# Designing a minibinder for a Branchiostoma fatty acid-binding protein

The target is fatty acid-binding protein 9-like from Branchiostoma, or possibly one domain of it.

Target sequence: MSIADHNGTWKQISAENFLPLLDVIGVSDEVRGRFKANDAALVTSVAVEGDTVTWTTGTQTGITISKNTYNWGQEFEEASLDGKRRMTVHTYEGGSKILTVIPNFDGQGTPMNMTREVVDGKKVVIISFKGITANLIYEKV

Starting binder, 81 residues: SLREMLSEAFKKFDDDEEFRKAAKEIIDRILEELKKDPELAKAVGMEDELEKVKNEKFPKADVFFALYMAIAMMEDARARR

Folding the sequences together gives this model.
């Protein structure tokens, strides 16, 4: 198992507690509409060279959604799913497991935590913020 | 505002012709603003993707997503000044 296991086209098959998570984040109707309107599979391309990671997410149709280059364990400014740039750190936990922390997600010192891991052909994304934990499961298509 | 234009376009999402017309107007407005403000354009970094979305046919969900991200990043970059 490696970080390369994240490469591929992934379709969401479950989204436990995601809407409650969006509620405590306080997302706008446009953000909620984005998740409602974007039900298609997402393409992940990840390249790792030493501690440097280039992580690209796009649509199957060829639109790049995000492309970030970062080093494991180093804070950098990353655009979050709401388009706001926040200091973010990604840590390699072994295998395919990535821990992500946004130490000050809400501007008031509240962190958001996420893990991403590929297990048995499924991508498991766990997001925690303000006591809400969402579980998103994707399968490779 | 761009945000208001996006909200109006989303109300028309089920009407393909009207949504795509509104989306092209939004893209034109974004590209015009980025041309006038190179530092904002660098912070957003979506000029090439928006040109692609304008000139090629993509699913409406992908179009809406691209517009949402560009506008959100513009708002964030401007707020940080």
């Amino acid at each position: 198992m490696s970080i390369a296991d994240h490469n591929g086209t992934w379709k969401q098959i479950s989204a436990e507690n995601f809407l409650p998570l969006l509620d405590v984040i306080g997302v706008s109707d446009e953000v909620r509409g984005r998740f409602k309107a974007n039900d298609a599979a997402l393409v992940t391309s990840v390249a790792v060279e030493g501690d440097t990671v280039t992580w690209t997410t796009g649509t199957q149709t060829g639109i790049t959604i995000s492309k970030n280059t970062y080093n494991w364990g180093q804070e950098f400014e990353e655009a979050s799913l709401d388009g706001k740039r926040r200091m973010t750190v990604h840590t390699y936990e072994g295998g395919s497991k990535i821990l992500t922390v946004i130490p000050n997600f809400d501007g008031q010192g509240t962190p958001m935590n996420m893990t991403r891991e590929v297990v048995d052909g499924k991508k498991v994304v766990i997001i925690s913020f303000k006591g809400i934990t969402a579980n998103l499961i994707y399968e490779k298509v | 505002s761009l945000r208001e234009m996006l909200s109006e376009a989303f109300k028309k999402f089920d009407d393909d012709e009207e949504f795509r017309k509104a989306a092209k107007e939004i893209i034109d407005r974004i590209l015009e603003e980025l041309k006038k403000d190179p530092e904002l354009a660098k912070a957003v970094g979506m000029e090439d993707e928006l040109e692609k979305v304008k000139n090629e046919k993509f699913p409406k969900a992908d179009v809406f997503f691209a517009l949402y991200m560009a506008i959100a990043m513009m708002e964030d970059a401007r707020a940080r000044r």

The site spans the target's helical residues E30, V31 and R34, a strand-and-loop stretch from T59 to S66, and another from E77 to R85. Nothing here is measured: all structures and binding outcomes are computed.

Each variant edits the parent sequence, meaning the best binder so far. Edited positions always belong to the binder.

## D16P/L67A

Neither D16 in helix 2 nor L67 in helix 5 has steady contact with the target. What is the expected binding outcome of D16P/L67A?

Result: Probably unchanged binding, so the parent sequence stays. Neither new residue engages the target, which may explain the tolerance.

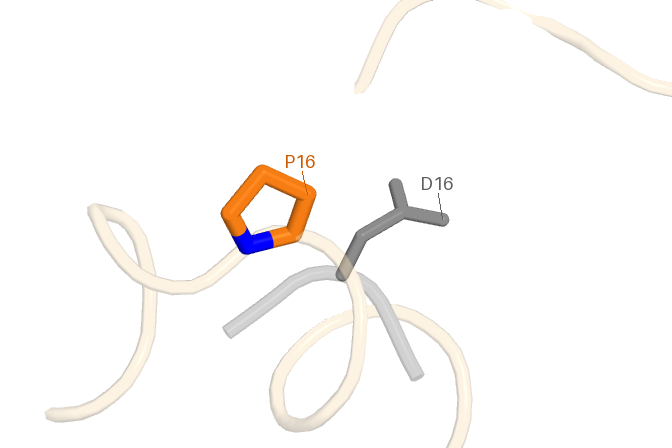
D16P has no target residue near enough to draw; close-ups show old side chains in gray, new ones in orange and target residues in blue. Dashes in these pictures mark polar contacts in a single prediction; the text counts only contacts that most of the models share.

## D48E/D76Y

D48 in helix 4 has no lasting target partner. D76 in helix 5 rests against target K84 and hydrogen-bonds to the target's R85 backbone. What does D48E/D76Y do to affinity?

Result: It lowers predicted affinity. The variant cannot be placed reliably on the target. Losing the interfacial aspartate is the likelier cause, though the edits are not separated.

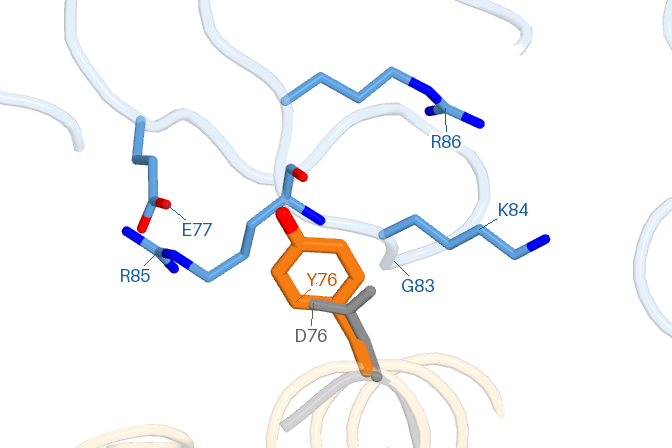
D76Y, laid onto the parent's pose, with target E77, K84 and R85.

## F58L/P59S

In the loop before helix 5, F58 touches target T61 and I63, and P59 touches target T61. Is F58L/P59S worth pursuing?

Result: Not for binding, which is predicted to be about unchanged. L58 keeps the same partners, while S59 loses contact. Leucine seems an adequate nonpolar substitute here, but the parent sequence stays.

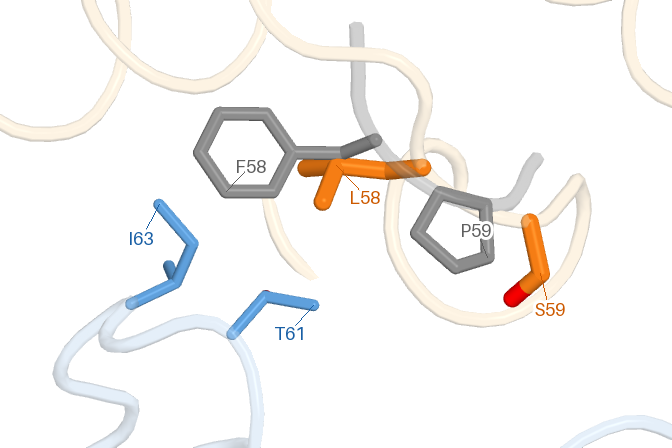
F58L/P59S with target T61 and I63.

## F58K/F64H

F58 lies against target T61 and I63, and F64 in helix 5 against target E30 and R34. What is the expected binding outcome of F58K/F64H?

Result: Probably much improved binding, and this becomes the parent sequence. K58 hydrogen-bonds to the target's T61 backbone while still touching I63, and H64 hydrogen-bonds to target E30. Histidine may suit this charged patch better than phenylalanine, but the gain belongs to the pair.

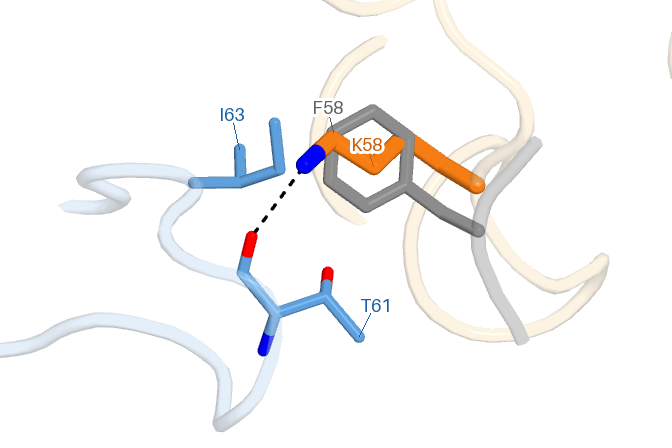
F58K with target T61 and I63.

## F10W/K58R

F10 in helix 1 grazes target E30. K58 bonds to the target's T61 backbone and touches I63. What does F10W/K58R do to affinity?

Result: It lowers computed affinity. W10 reaches target E30, G33 and R34, and R58 adds a hydrogen bond to target T61. Binder A43 loses its backbone bond to target R85, but the contacts do not clearly explain the decline.

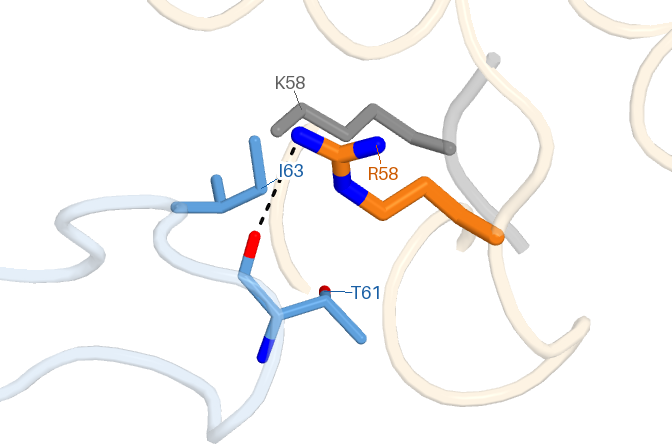
K58R with target T61 and I63.

## E49R/A66S

E49 in helix 4 touches target T64 and hydrogen-bonds to its backbone. A66 in helix 5 brushes target I63 and I65. Is E49R/A66S worth pursuing?

Result: No, it is predicted to bind far worse, and its placement is uncertain. Arginine's side chain cannot accept a hydrogen bond as glutamate's does, and serine may sit poorly beside the isoleucines. Either could contribute.

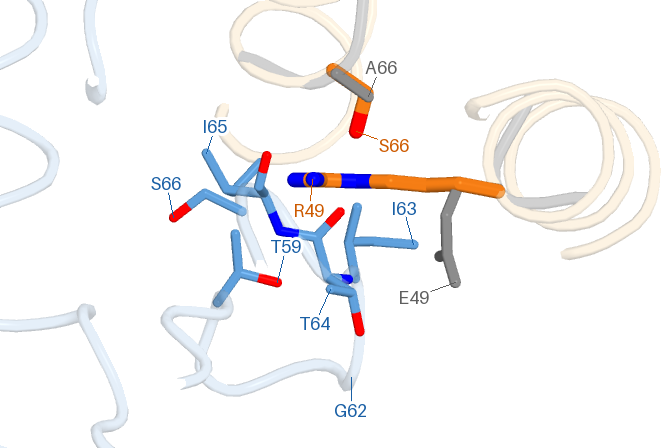
E49R/A66S, laid onto the parent's pose, with target I63, T64 and I65.

## K58F/M73R

K58 meets target T61 and I63, while M73 in helix 5 lies against target G83. What is the expected binding outcome of K58F/M73R?

Result: Probably improved binding, so the parent sequence now carries F64H/M73R. The restored F58 touches target T61 and I63. R73 stays against target G83 and hydrogen-bonds to the target's I65 backbone. Arginine's reach plausibly helps, although the reversion may contribute too.

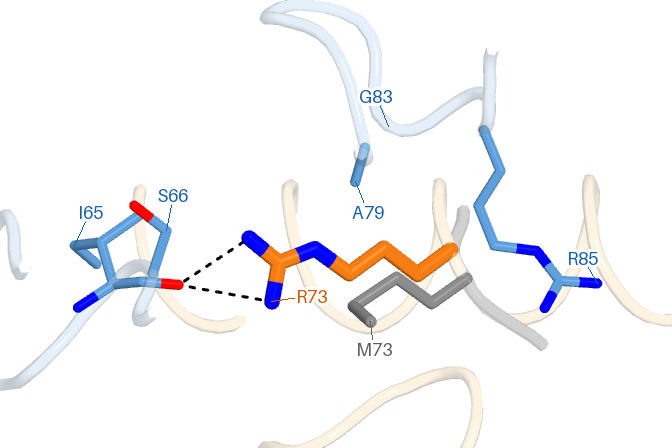
M73R with target I65, G83 and R85.

## F58L/F65L

F58 touches target T61 and I63. F65 in helix 5 nestles against target R34 and I65. What does F58L/F65L do to affinity?

Result: It sharply lowers predicted affinity. L58 keeps its partners, but L65 retains only target I65, and binder S7 and E49 lose their hydrogen bonds to the target. Because an earlier variant tolerates F58L, suspicion falls on the missing ring at 65.

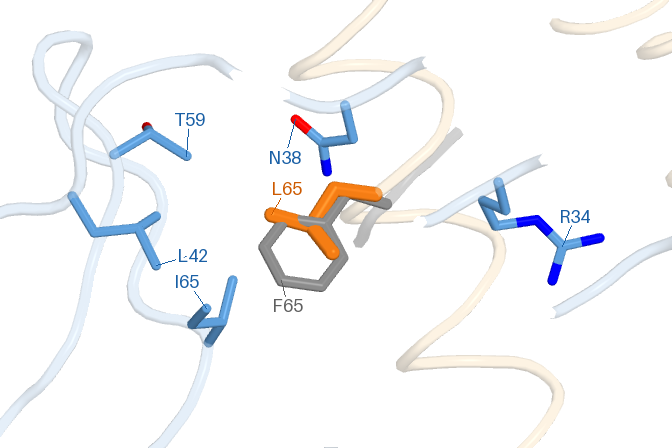
F65L with target R34, L42, T59 and I65.

## F58L/Y68W

F58 rests on target T61 and I63, and Y68 in helix 5 on target V31. Is F58L/Y68W worth pursuing?

Result: No, it is expected to bind far worse. L58 keeps its partners, and W68 spreads over target E30, V31, R34 and D82. Binder E49 loses its bond to target T64, and binder V53 leaves target I63, suggesting that the larger ring shifts the binder.

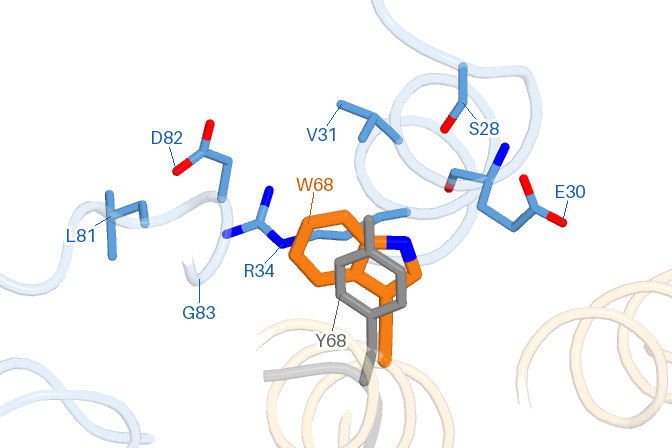
Y68W with target E30, V31, R34 and D82.

## F10Y/A43Y

F10 now has no steady target contact, and A43 in helix 3 only skims target R85. What is the expected binding outcome of F10Y/A43Y?

Result: Probably diminished binding. Y10 touches target E30, while Y43 leans on target R85 and bonds to it through the binder's backbone. These added contacts leave the loss unexplained.

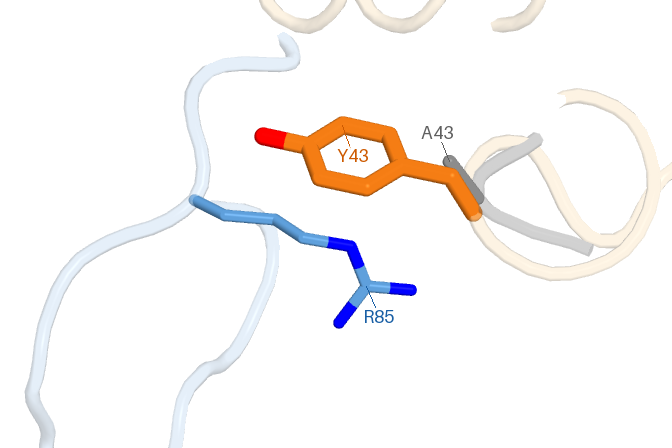
A43Y with target R85.

## A43Y/F65W

A43 lightly touches target R85, and F65 sits against target R34 and I65. What does A43Y/F65W do to affinity?

Result: It lowers modelled affinity. Y43 again engages target R85, but W65 keeps only target I65, and binder S7 loses its bond to target E30. Tryptophan may fit poorly, though A43Y, shared with the previous variant, is also suspect.

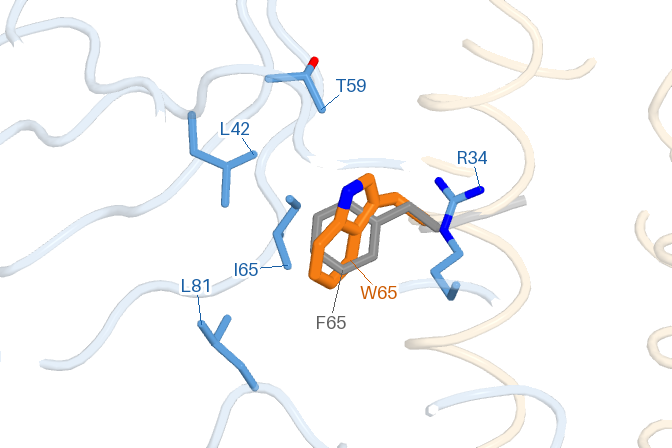
F65W with target R34, L42, I65 and L81.

## I27V/F65W

I27 in helix 2 makes no lasting target contact, while F65 meets target R34 and I65. Is I27V/F65W worth pursuing?

Result: No, it is predicted to bind worse. Here W65 touches target R34, L42, T59 and I65, while binder V53 loses target I63. The declines with W65 suggest excess bulk, though I27V could affect the binder's own fold.

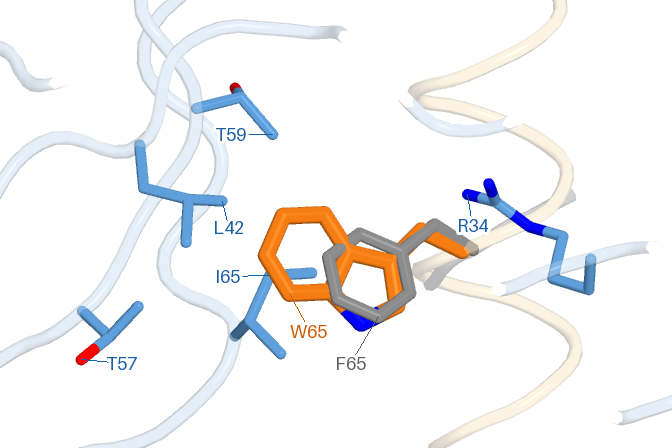
F65W with target R34, L42, T59 and I65.

## E49M/R73L

E49 hydrogen-bonds to the target's T64 backbone, and R73 to the target's I65 backbone. What is the expected binding outcome of E49M/R73L?

Result: Probably diminished binding. M49 lies against target I63 and T64, and L73 against target G83, but the backbone bonds vanish. Nonpolar contact seems a poor replacement for pairing with these polar groups.

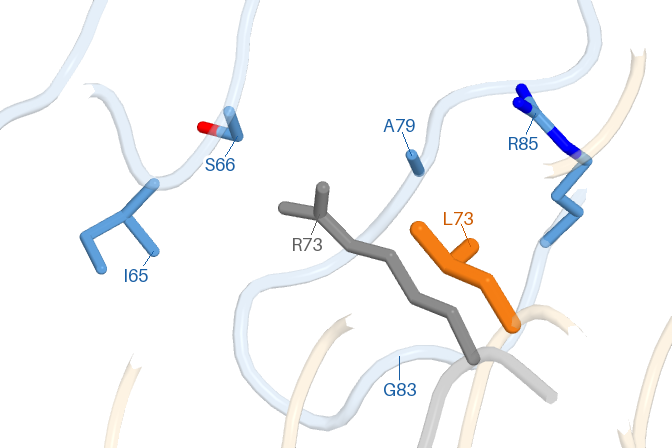
R73L with target I65, G83 and R85.

## F10Y/D76Y

F10 lacks a steady target partner. D76 touches target K84 and holds target R85 by a salt bridge and a backbone hydrogen bond. What does F10Y/D76Y do to affinity?

Result: It greatly lowers predicted affinity. Y10 merely grazes target E30. Y76 touches target K84 and R85 and keeps the backbone bond, but the salt bridge is gone. Lost charge pairing is a plausible cause, although F10Y may share the blame.

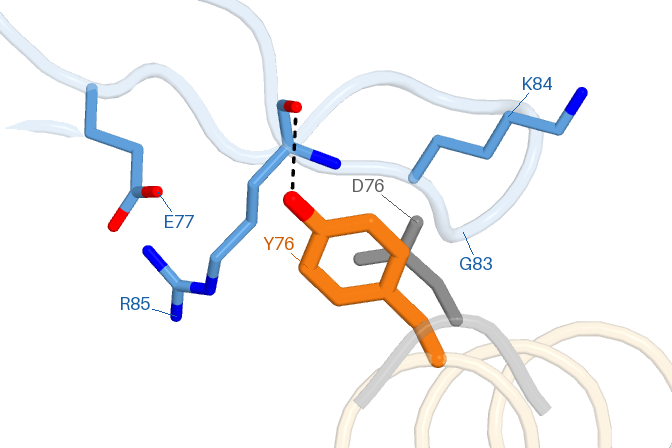
D76Y with target E77, G83, K84 and R85.

## E49D/D76Y

E49 bonds to the target's T64 backbone, and D76 pairs with target R85. Is E49D/D76Y worth pursuing?

Result: No, computed binding is far worse. D49 touches target I63 instead of T64. Y76 rests on target K84 and R85 with neither salt bridge nor hydrogen bond. Aspartate may be too short at 49, compounding the loss of charge at 76.

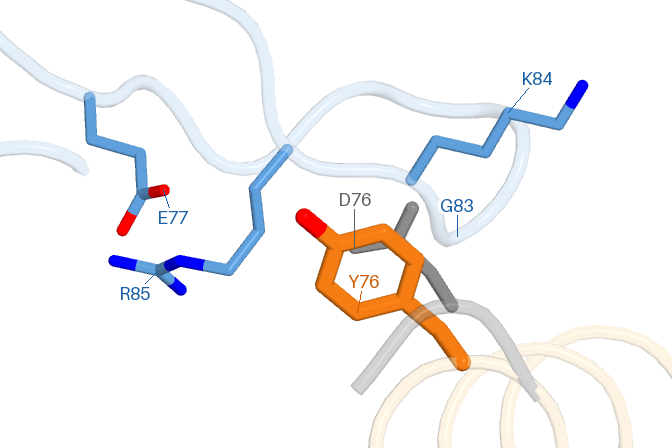
D76Y with target E77, G83, K84 and R85.

## L6D/E49R

L6 in helix 1 has no steady target contact, while E49 bonds to target T64. What is the expected binding outcome of L6D/E49R?

Result: Probably much diminished binding, even though D6 forms a salt bridge with target R34. R49 touches target T64 without bonding, and binder R73 loses its bond to target I65. These losses may matter, and replacing leucine with a charge could also unsettle the binder's fold.

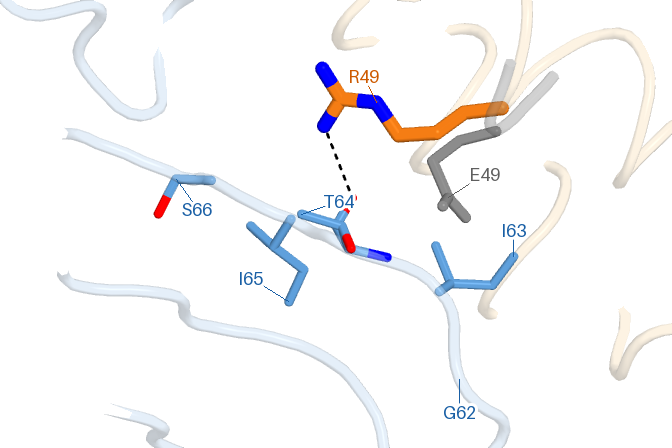
E49R with target I63, T64 and I65.

## F65Q/R80K

F65 contacts target R34 and I65. R80 in helix 5 forms a salt bridge with target E77 and lies against the like-charged target R85. What does F65Q/R80K do to affinity?

Result: It lowers expected affinity. Q65 keeps the same partners. K80 bonds to the target's R85 backbone but loses the salt bridge while remaining near that positive charge. Poorer charge balance or the lost aromatic surface could be responsible.

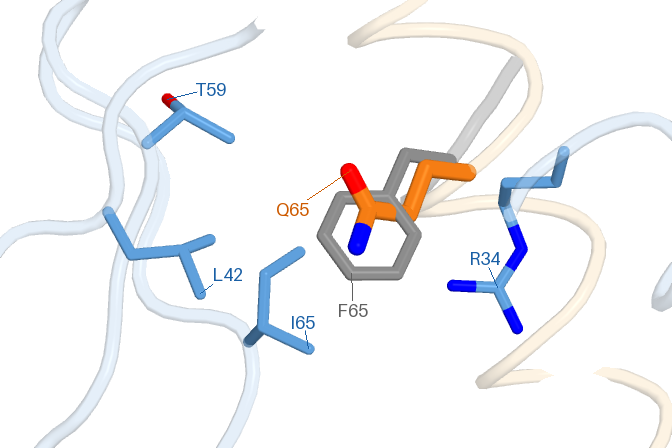
F65Q with target R34, L42, T59 and I65.

## L6E/A66G

L6 has no lasting target partner, and A66 just reaches target I63 and I65. Is L6E/A66G worth pursuing?

Result: No, it is predicted to bind far worse. Neither new residue steadily touches the target, so contacts explain little. Glycine may weaken helix 5, and glutamate may disturb packing around helix 1.

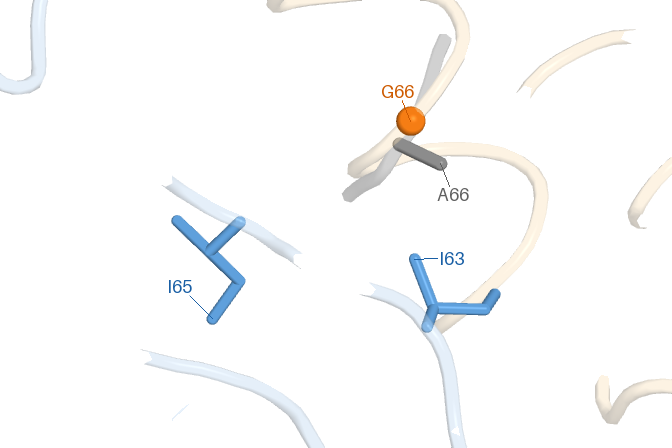
A66G with target I63 and I65.

## K52L/F65H

K52 in helix 4 hydrogen-bonds to the target's G62 backbone, and F65 leans on target R34 and I65. What is the expected binding outcome of K52L/F65H?

Result: Probably much diminished binding, with no dependable bound arrangement. Leucine cannot donate lysine's side-chain hydrogen bond, and histidine is smaller and more polar than phenylalanine, so both edits may hurt.

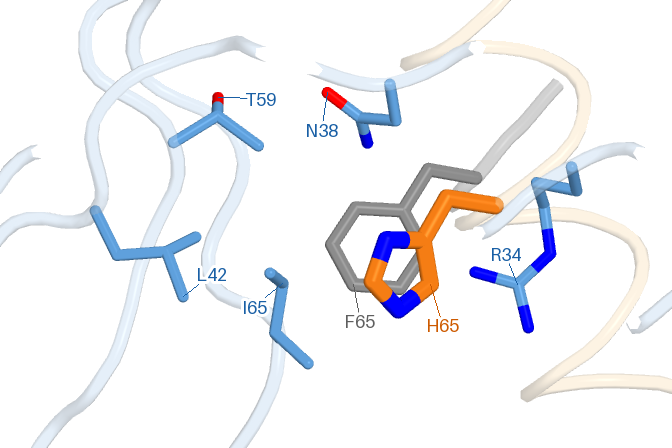
F65H with target R34, L42, T59 and I65.

## The design and its interface

The best design is F64H/M73R. It is predicted to bind far better than the start, with a confidently modelled interface.

Final sequence: SLREMLSEAFKKFDDDEEFRKAAKEIIDRILEELKKDPELAKAVGMEDELEKVKNEKFPKADVHFALYMAIARMEDARARR

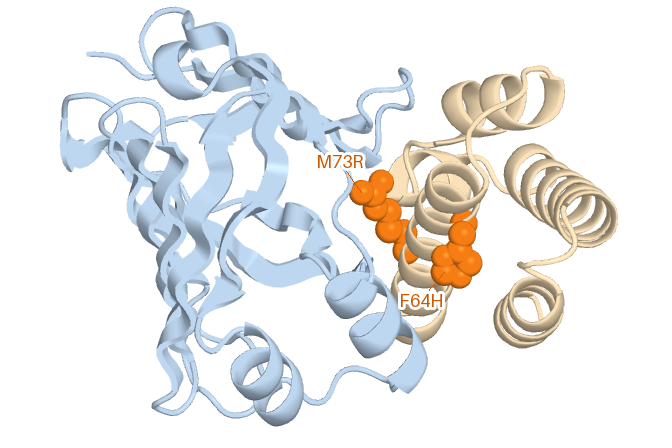
The final complex, with the target in pale blue, the binder in pale orange and the F64H/M73R side chains as orange spheres.

## What this target wants

The predictions favor a nonpolar patch bordered by polar anchors, though paired edits make each position's role an inference. The patch includes binder F65 against target R34 and I65, Y68 against target V31, and V53 and F58 against target I63. Phenylalanine looks best at 65, while 58 seems more permissive.

For anchors, they favor long side chains that reach the target's backbone: glutamate at 49 for T64, lysine at 52 for G62 and arginine at 73 for I65. Complementary charges add to these, with binder D76 facing target R85 and binder R80 facing target E77. Histidine at 64 accompanies the large gain, although it has no steady contact in the final model.

The predictions argue against trading these anchors for nonpolar residues, shortening or reversing the charge of E49, enlarging the rings at 10, 65 or 68, placing tyrosine at 43, charging position 6, or replacing A66. They favor preserving fit and polar pairing over simply touching more of the target.